Our target was a protein disulfide reductase of the TlpA family, from the Terrabacteria group.

Here is its sequence: MKLRRLLAAVVLGGLLVSACTGKNAVDQTSGGQYRFVSGTGVGKTVAAADRKKAGEFTGDLLNGGKLALSESTGKVTVINFWATWCGPCTVETPQFDSVYRANKAKGVAFIGIDTKETSTSAARAFIQDNDISYPILSDEKGETAVALGKIPSNALPFTVILDKQQRVAAVYLRTLTPKDLQPVLDKLIAES

And here is the 64-residue minibinder we started from: QSIEQLVKNFFYYAEGMGIDGLPREELREAFHEWYEDVKEYYPQDNEAEVYAVFEKRLDKHLAR

Modelled complex:
Amino acid sequence: MKLRRLLAAVVLGGLLVSACTGKNAVDQTSGGQYRFVSGTGVGKTVAAADRKKAGEFTGDLLNGGKLALSESTGKVTVINFWATWCGPCTVETPQFDSVYRANKAKGVAFIGIDTKETSTSAARAFIQDNDISYPILSDEKGETAVALGKIPSNALPFTVILDKQQRVAAVYLRTLTPKDLQPVLDKLIAES
Amino acid sequence: QSIEQLVKNFFYYAEGMGIDGLPREELREAFHEWYEDVKEYYPQDNEAEVYAVFEKRLDKHLAR
Repeated sequence: MKLRRLLAAVVLGGLLVSACTGKNAVDQTSGGQYRFVSGTGVGKTVAAADRKKAGEFTGDLLNGGKLALSESTGKVTVINFWATWCGPCTVETPQFDSVYRANKAKGVAFIGIDTKETSTSAARAFIQDNDISYPILSDEKGETAVALGKIPSNALPFTVILDKQQRVAAVYLRTLTPKDLQPVLDKLIAES
Repeated sequence: QSIEQLVKNFFYYAEGMGIDGLPREELREAFHEWYEDVKEYYPQDNEAEVYAVFEKRLDKHLAR
């Protein structure tokens, strides 16, 4: 972790734990009951037979209106949790938009979750200025990760990827690059 | 991503952190710390140019 100003956000405390727990966790693909304590490991997915259906949510869009997770059924869905006060999120979110634009015609949806946000005006300005083209939900109380299921992170960013049947195929508890994300999307797009 | 947009994103981050009202030297420190964490994603950027753009935008920010 390069962000030495851990005072910047309470959520940064989990980053050191995440680096350690990723190596000690049982592979989530092996066993039915899953713990997302360590996440899935970048480049890995849960085997289709072991995936569990994500919990449903409906949320308020930052720019007005509502979105239900069920609206993306049939699409590989990338759910990205971020906030303006999360330094690495300011890099990841624009990069995720480029991945979305390159993959949306292949049946990929993205949903951003602006979680535990402290400045809604900064969040709106950020998404406008960076021309973010996928929907972003407001999640001030941090309730969406609970609704999805047992997603065990208090640090940002993190990403949950759903297969076409809205089952949890991956949980990544760290910043991702486009090179990290694209192979997982290719795999899930190719699945029936 | 342009250097101008990179620097603008720091100011959105500063607002989210509740530090956008801090004086010049504290905002310089915050920018340095933030940029040290994010610069690996922009390896093509010239760091001196990044700081020059930041200083211009900081002047504009403080004049408000």

The site ran across the target's W85 to V91 segment, with the T118 loop and the helix carrying F126, D129 and N130 on one side, and the T175 loop on the other. The binder's first helix covered the F126 helix and W85, while its second reached T90, V91 and T175. Every structure and every verdict on binding here came from computation, and none from measurement. Each trial was built on, and compared with, the best design so far, which I'll call the reference.

Trial 1 assessed Y12→F, and predicted binding was far weaker than that of the reference. In the first helix, the binder's Y12 had rested against the target's A125, F126 and D129, hydrogen-bonding to D129. Phenylalanine kept the packing but lost the bond. The binder's Q5 picked up its own bond to D129, apparently without compensating, so I infer that the tyrosine hydroxyl mattered in this pose.

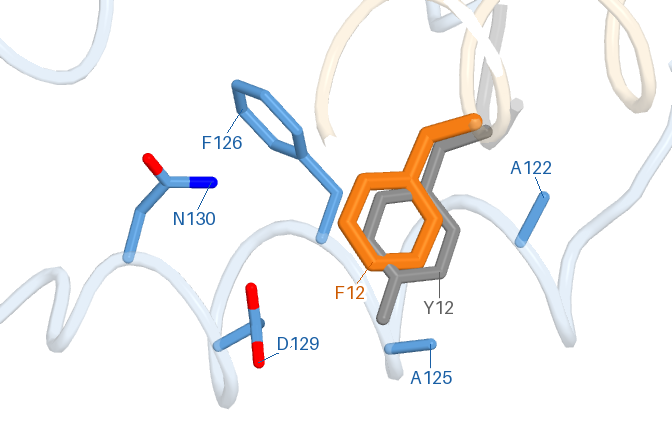
Y12→F is shown near A125, F126 and D129, with the old side chain gray, the new one orange and target residues blue. Here and below, any dashes link polar atoms that lie close in one sampled model; the text goes by what most predictions agree on, which may be fewer bonds.

I'd call trial 2, N9→D/Y41→R, a heavy loser for predicted binding. The binder's N9 had touched the target's F126 and hydrogen-bonded to N130, while its Y41 lay against V91, T175 and T177. The variant had no reliable placement, so I couldn't divide the blame between the new charges.

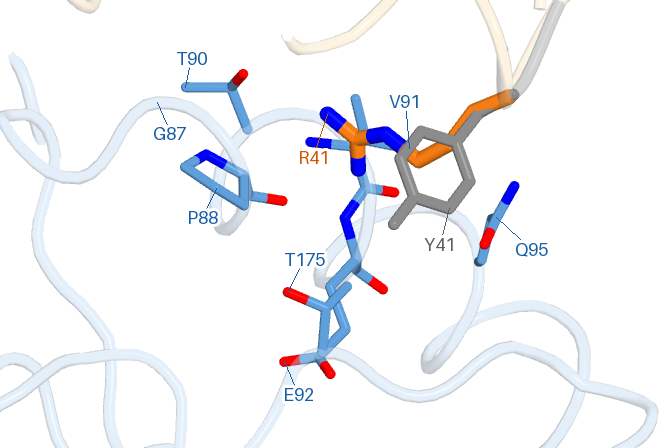
Y41→R is laid onto the earlier pose, near the target's V91, Q95 and T175.

Following N9→V in trial 3, the target was expected to be bound far worse than by the reference. Again, no trustworthy pose emerged. Valine is close to asparagine in size, but its side chain cannot hydrogen-bond, which suggests that the amide facing the target's N130 was important.

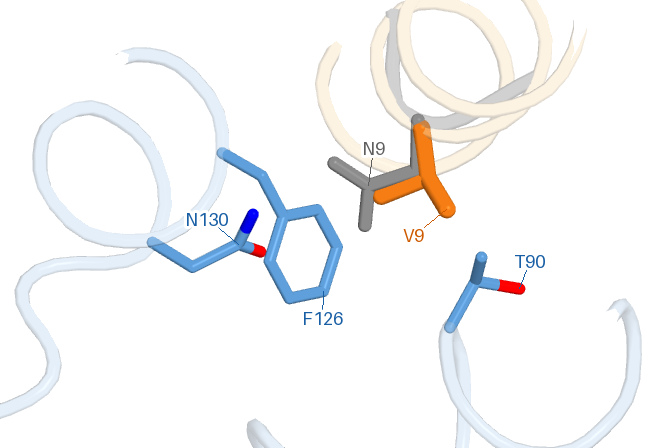
N9→V is overlaid on the earlier pose beside the target's T90, F126 and N130.

In trial 4, Y13→I/E15→H sharply lowered modelled binding. The binder's Y13 had covered the target's W85, C86 and G87, and its E15 had hydrogen-bonded to S119 and S121. A branched isoleucine may replace a flat ring poorly, but with paired mutations and an uncertain pose, that remained a guess.

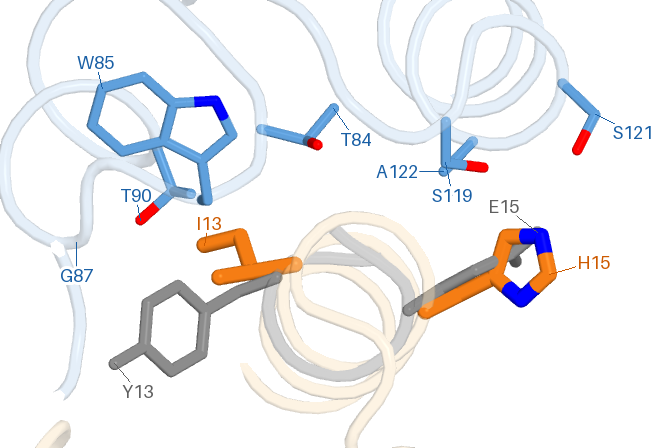
Y13→I/E15→H is placed on the earlier pose near the target's W85, G87, S119 and S121.

Trial 5 examined Y41→R alone, and computed binding was weaker than the reference's. From the second helix, arginine still touched the target's V91 and T177, and it added hydrogen bonds to Q95 and the backbone of L176. But it gave up T175. Apparently the new bonds did not repay the loss of the ring's packing.

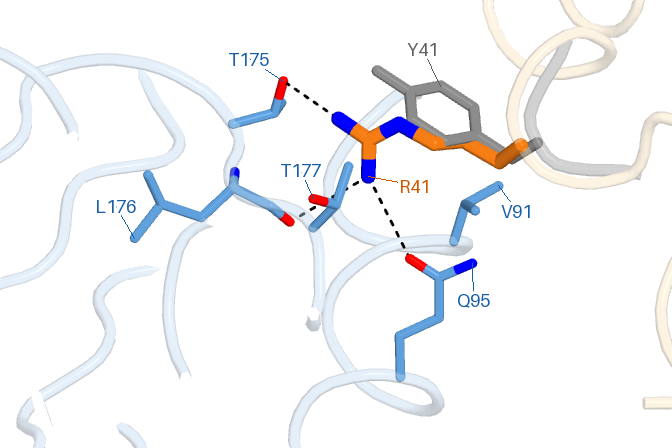
Y41→R appears among the target's V91, Q95, T175, L176 and T177.

Trial 6, E15→A/M17→K, I'd call a winner for predicted binding, and it became the reference. Alanine dropped the hydrogen bonds to the target's S119 and S121 and only grazed S119 and A122. Lysine leaned on W85, as methionine had. Perhaps alanine suited the helix and spared a carboxylate the cost of shedding water, or perhaps a positive charge suited the tryptophan ring. The contacts didn't explain the gain, and neither mutation was tested alone.

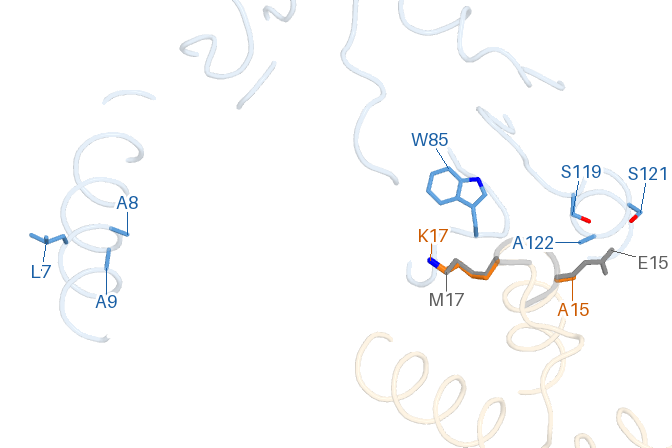
E15→A/M17→K is shown with the target's W85, S119, S121 and A122.

After Y12→K/Y13→S in trial 7, the target was predicted to be held far less well. This removed both rings that had spanned the surface from the target's W85 to D129, and the binder could not be placed with confidence. Lost aromatic packing was a plausible cause.

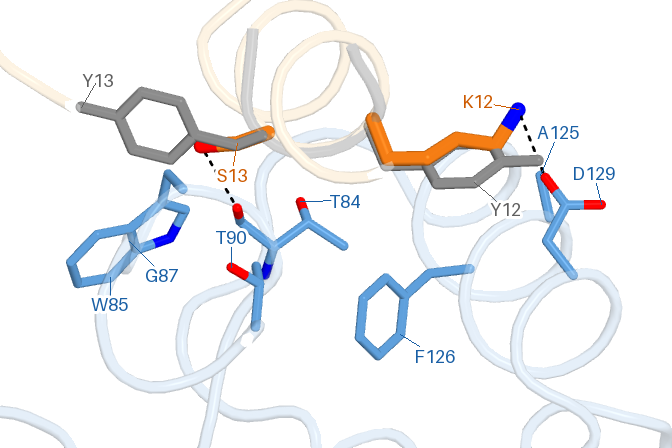
Y12→K/Y13→S is shown by the target's W85, G87, F126 and D129.

In trial 8, K17→F/Y41→L greatly reduced computed binding. Phenylalanine still met the target's W85, while leucine kept T175, picked up P88 and left V91 and T177. The binder shifted, its N9 and W34 gaining hydrogen bonds to the target's backbone at T90 and G87, respectively. Those additions were evidently not enough, and either mutation could have caused the loss.

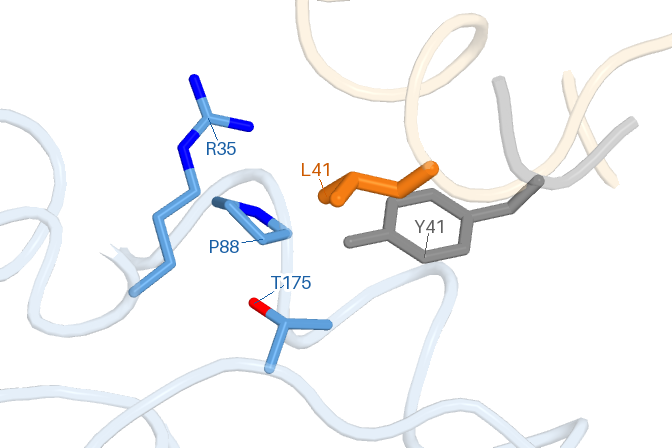
Y41→L appears near the target's P88 and T175, with the old binder laid onto the new pose.

Trial 9 assessed K8→H/Y41→R, whose predicted binding fell far below the reference's. The binder's K8 had formed a salt bridge with the target's D129, which a shorter, mostly neutral histidine would struggle to keep. But there was no dependable pose, and Y41→R had already hurt alone, so histidine's share was uncertain.

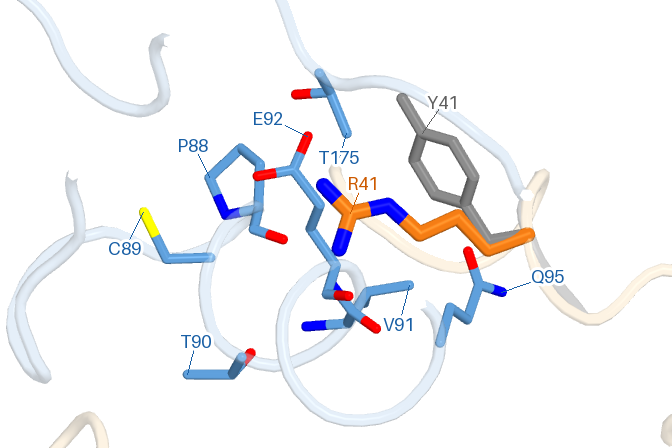
Y41→R is superimposed on the earlier pose by the target's V91, E92, Q95 and T175.

I'd call Q5→N, trial 10, a loser by a wide margin in modelled binding. In the reference, the binder's Q5 hydrogen-bonded to the target's D129 and lay against N130. Asparagine offered the same amide on a chain one carbon shorter, and it scarcely reached either residue. That pointed to length.

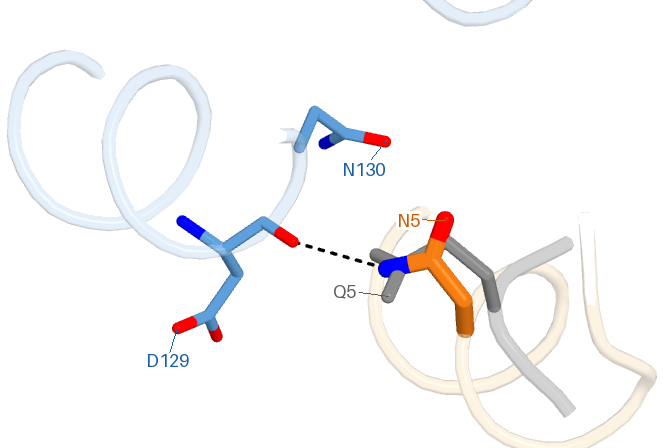
Q5→N is shown opposite the target's D129 and N130.

Following N46→D in trial 11, the target was expected to be bound about as well as before. Neither side chain at this binder loop position made lasting contact with the target, which probably explained the indifference. The reference stayed as it was.

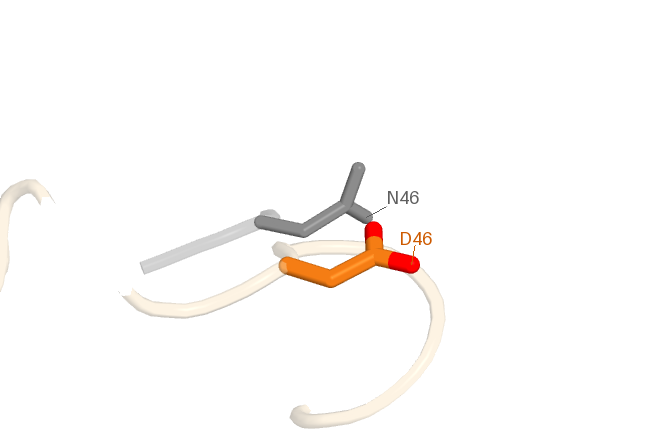
N46→D is shown with no target residue close enough to draw.

In trial 12, Q5→M/K17→R kept predicted binding about steady and was not carried forward. The pose moved, with arginine still on the target's W85 and methionine lying against D129 and N130 without glutamine's hydrogen bond. Set beside the asparagine result, this suggested that reach mattered more than that bond at position 5, although arginine could have masked a cost.

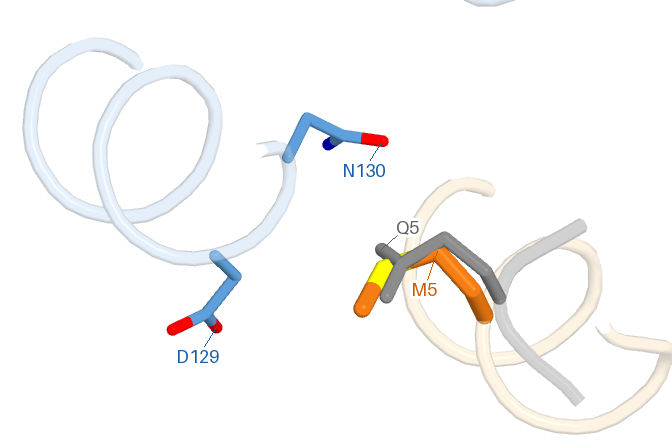
Q5→M appears beside the target's D129 and N130.

Trial 13 looked at E33→R, and computed binding was on par with the reference, which stayed in place. Although the pose shifted, this second-helix position had no persistent target contact with either charge, so the reversal presumably had little to act on.

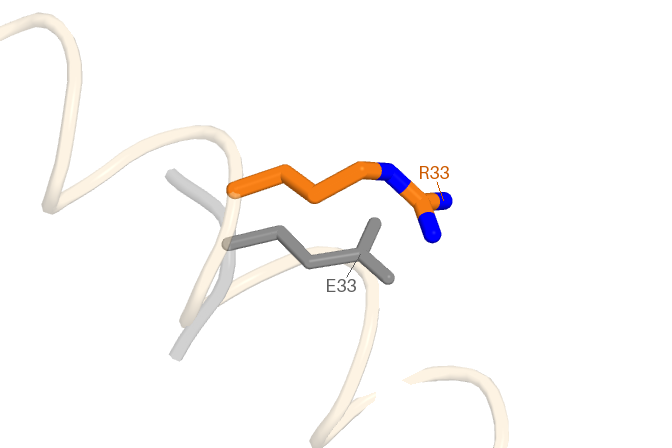
E33→R is pictured without target residues, as none lay near enough.

Trial 14, V38→I/Y42→F, I'd call neutral for predicted binding, and it wasn't kept. Both positions still pressed against the target's V91. The binder's N9 gained a bond to the backbone of T90, and its W34 gained contact with G87, without clear benefit. Unlike at position 12, the hydroxyl at 42 seemed dispensable, at least in this pairing.

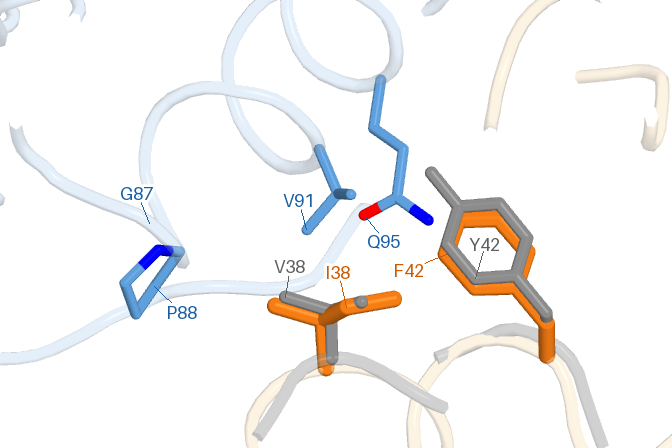
V38→I/Y42→F is shown with the target's G87, P88, V91 and Q95.

After Y12→V/Y41→I in trial 15, the target was predicted to be bound worse than by the reference. Valine kept the target's F126 but traded A125 and D129 for T84 and A122, and isoleucine retained only T175. The binder resettled, bringing its L6 onto V91, its N9 to the T90 backbone and its W34 onto G87. That may have cushioned the loss, which was milder than with Y12→F, though the references differed.

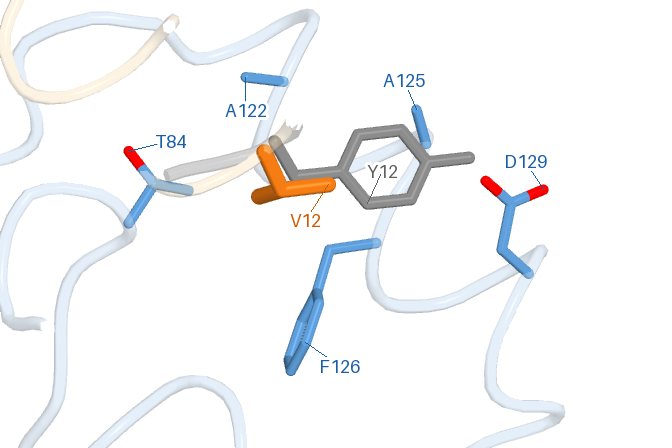
Y12→V appears among the target's T84, A122, A125, F126 and D129.

In trial 16, Y42→E raised predicted binding and gave us a new reference. From its loop, glutamate preserved the contact with the target's V91 and added a hydrogen bond to Q95. As the pose shifted, the binder's Y41 left V91 and bonded to Q95 through its backbone. The extra N9 and W34 contacts appeared too, but we had seen those without improvement. The likelier explanation was the engagement of Q95, whose amide is a good donor for a carboxylate.

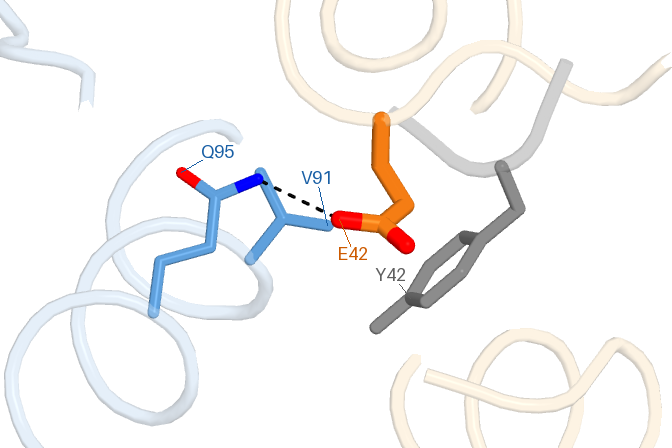
Y42→E is shown next to the target's V91 and Q95.

Trial 17 assessed G16→Y, and modelled binding was far weaker than the reference's. The binder's G16 had made a backbone hydrogen bond to the target's T118. No convincing pose was found for the variant, but I suspect that so close an approach left no room for a ring.

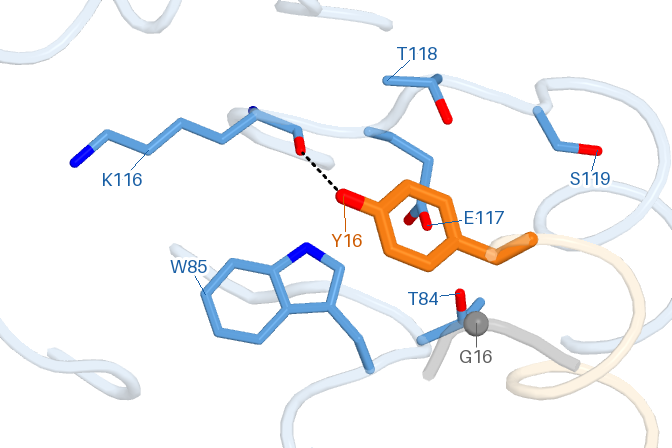
G16→Y is shown near the target's W85, E117, T118 and S119.

The best design overall therefore carried E15→A/M17→K/Y42→E. Its predicted binding was far better than the starting design's, and its interface was modelled with confidence.

Here is its sequence: QSIEQLVKNFFYYAAGKGIDGLPREELREAFHEWYEDVKEYEPQDNEAEVYAVFEKRLDKHLAR

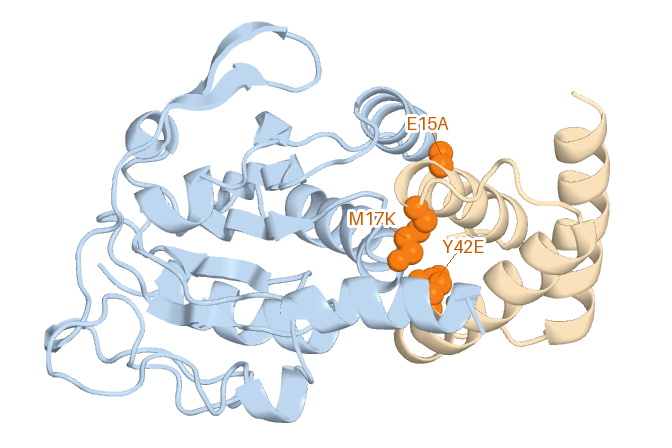
The whole final complex has the target in pale blue and the binder in pale orange, with the E15→A/M17→K/Y42→E side chains as orange spheres.

So what did this target want from a binder? Along the first helix, the predictions favored Y12, hydroxyl included, against the target's F126 and D129, the N9 amide at N130, and a side chain at position 5 long enough to reach D129 and N130. They also favored tiny G16 beside the target's T118. With evidence only from paired mutations, they supported a positive K8 for D129, an aromatic Y13 and a long, positive residue at 17 for W85, and a small residue at 15.

Farther along, the favored binder kept W34 and V38 over the target's G87, T90 and V91, the Y41 ring on T175, and a glutamate at 42 reaching Q95. The predictions argued against shortening position 5, removing the amide at 9, adding bulk at 16 or replacing the tyrosines at 12 and 41, even when new hydrogen bonds came in exchange.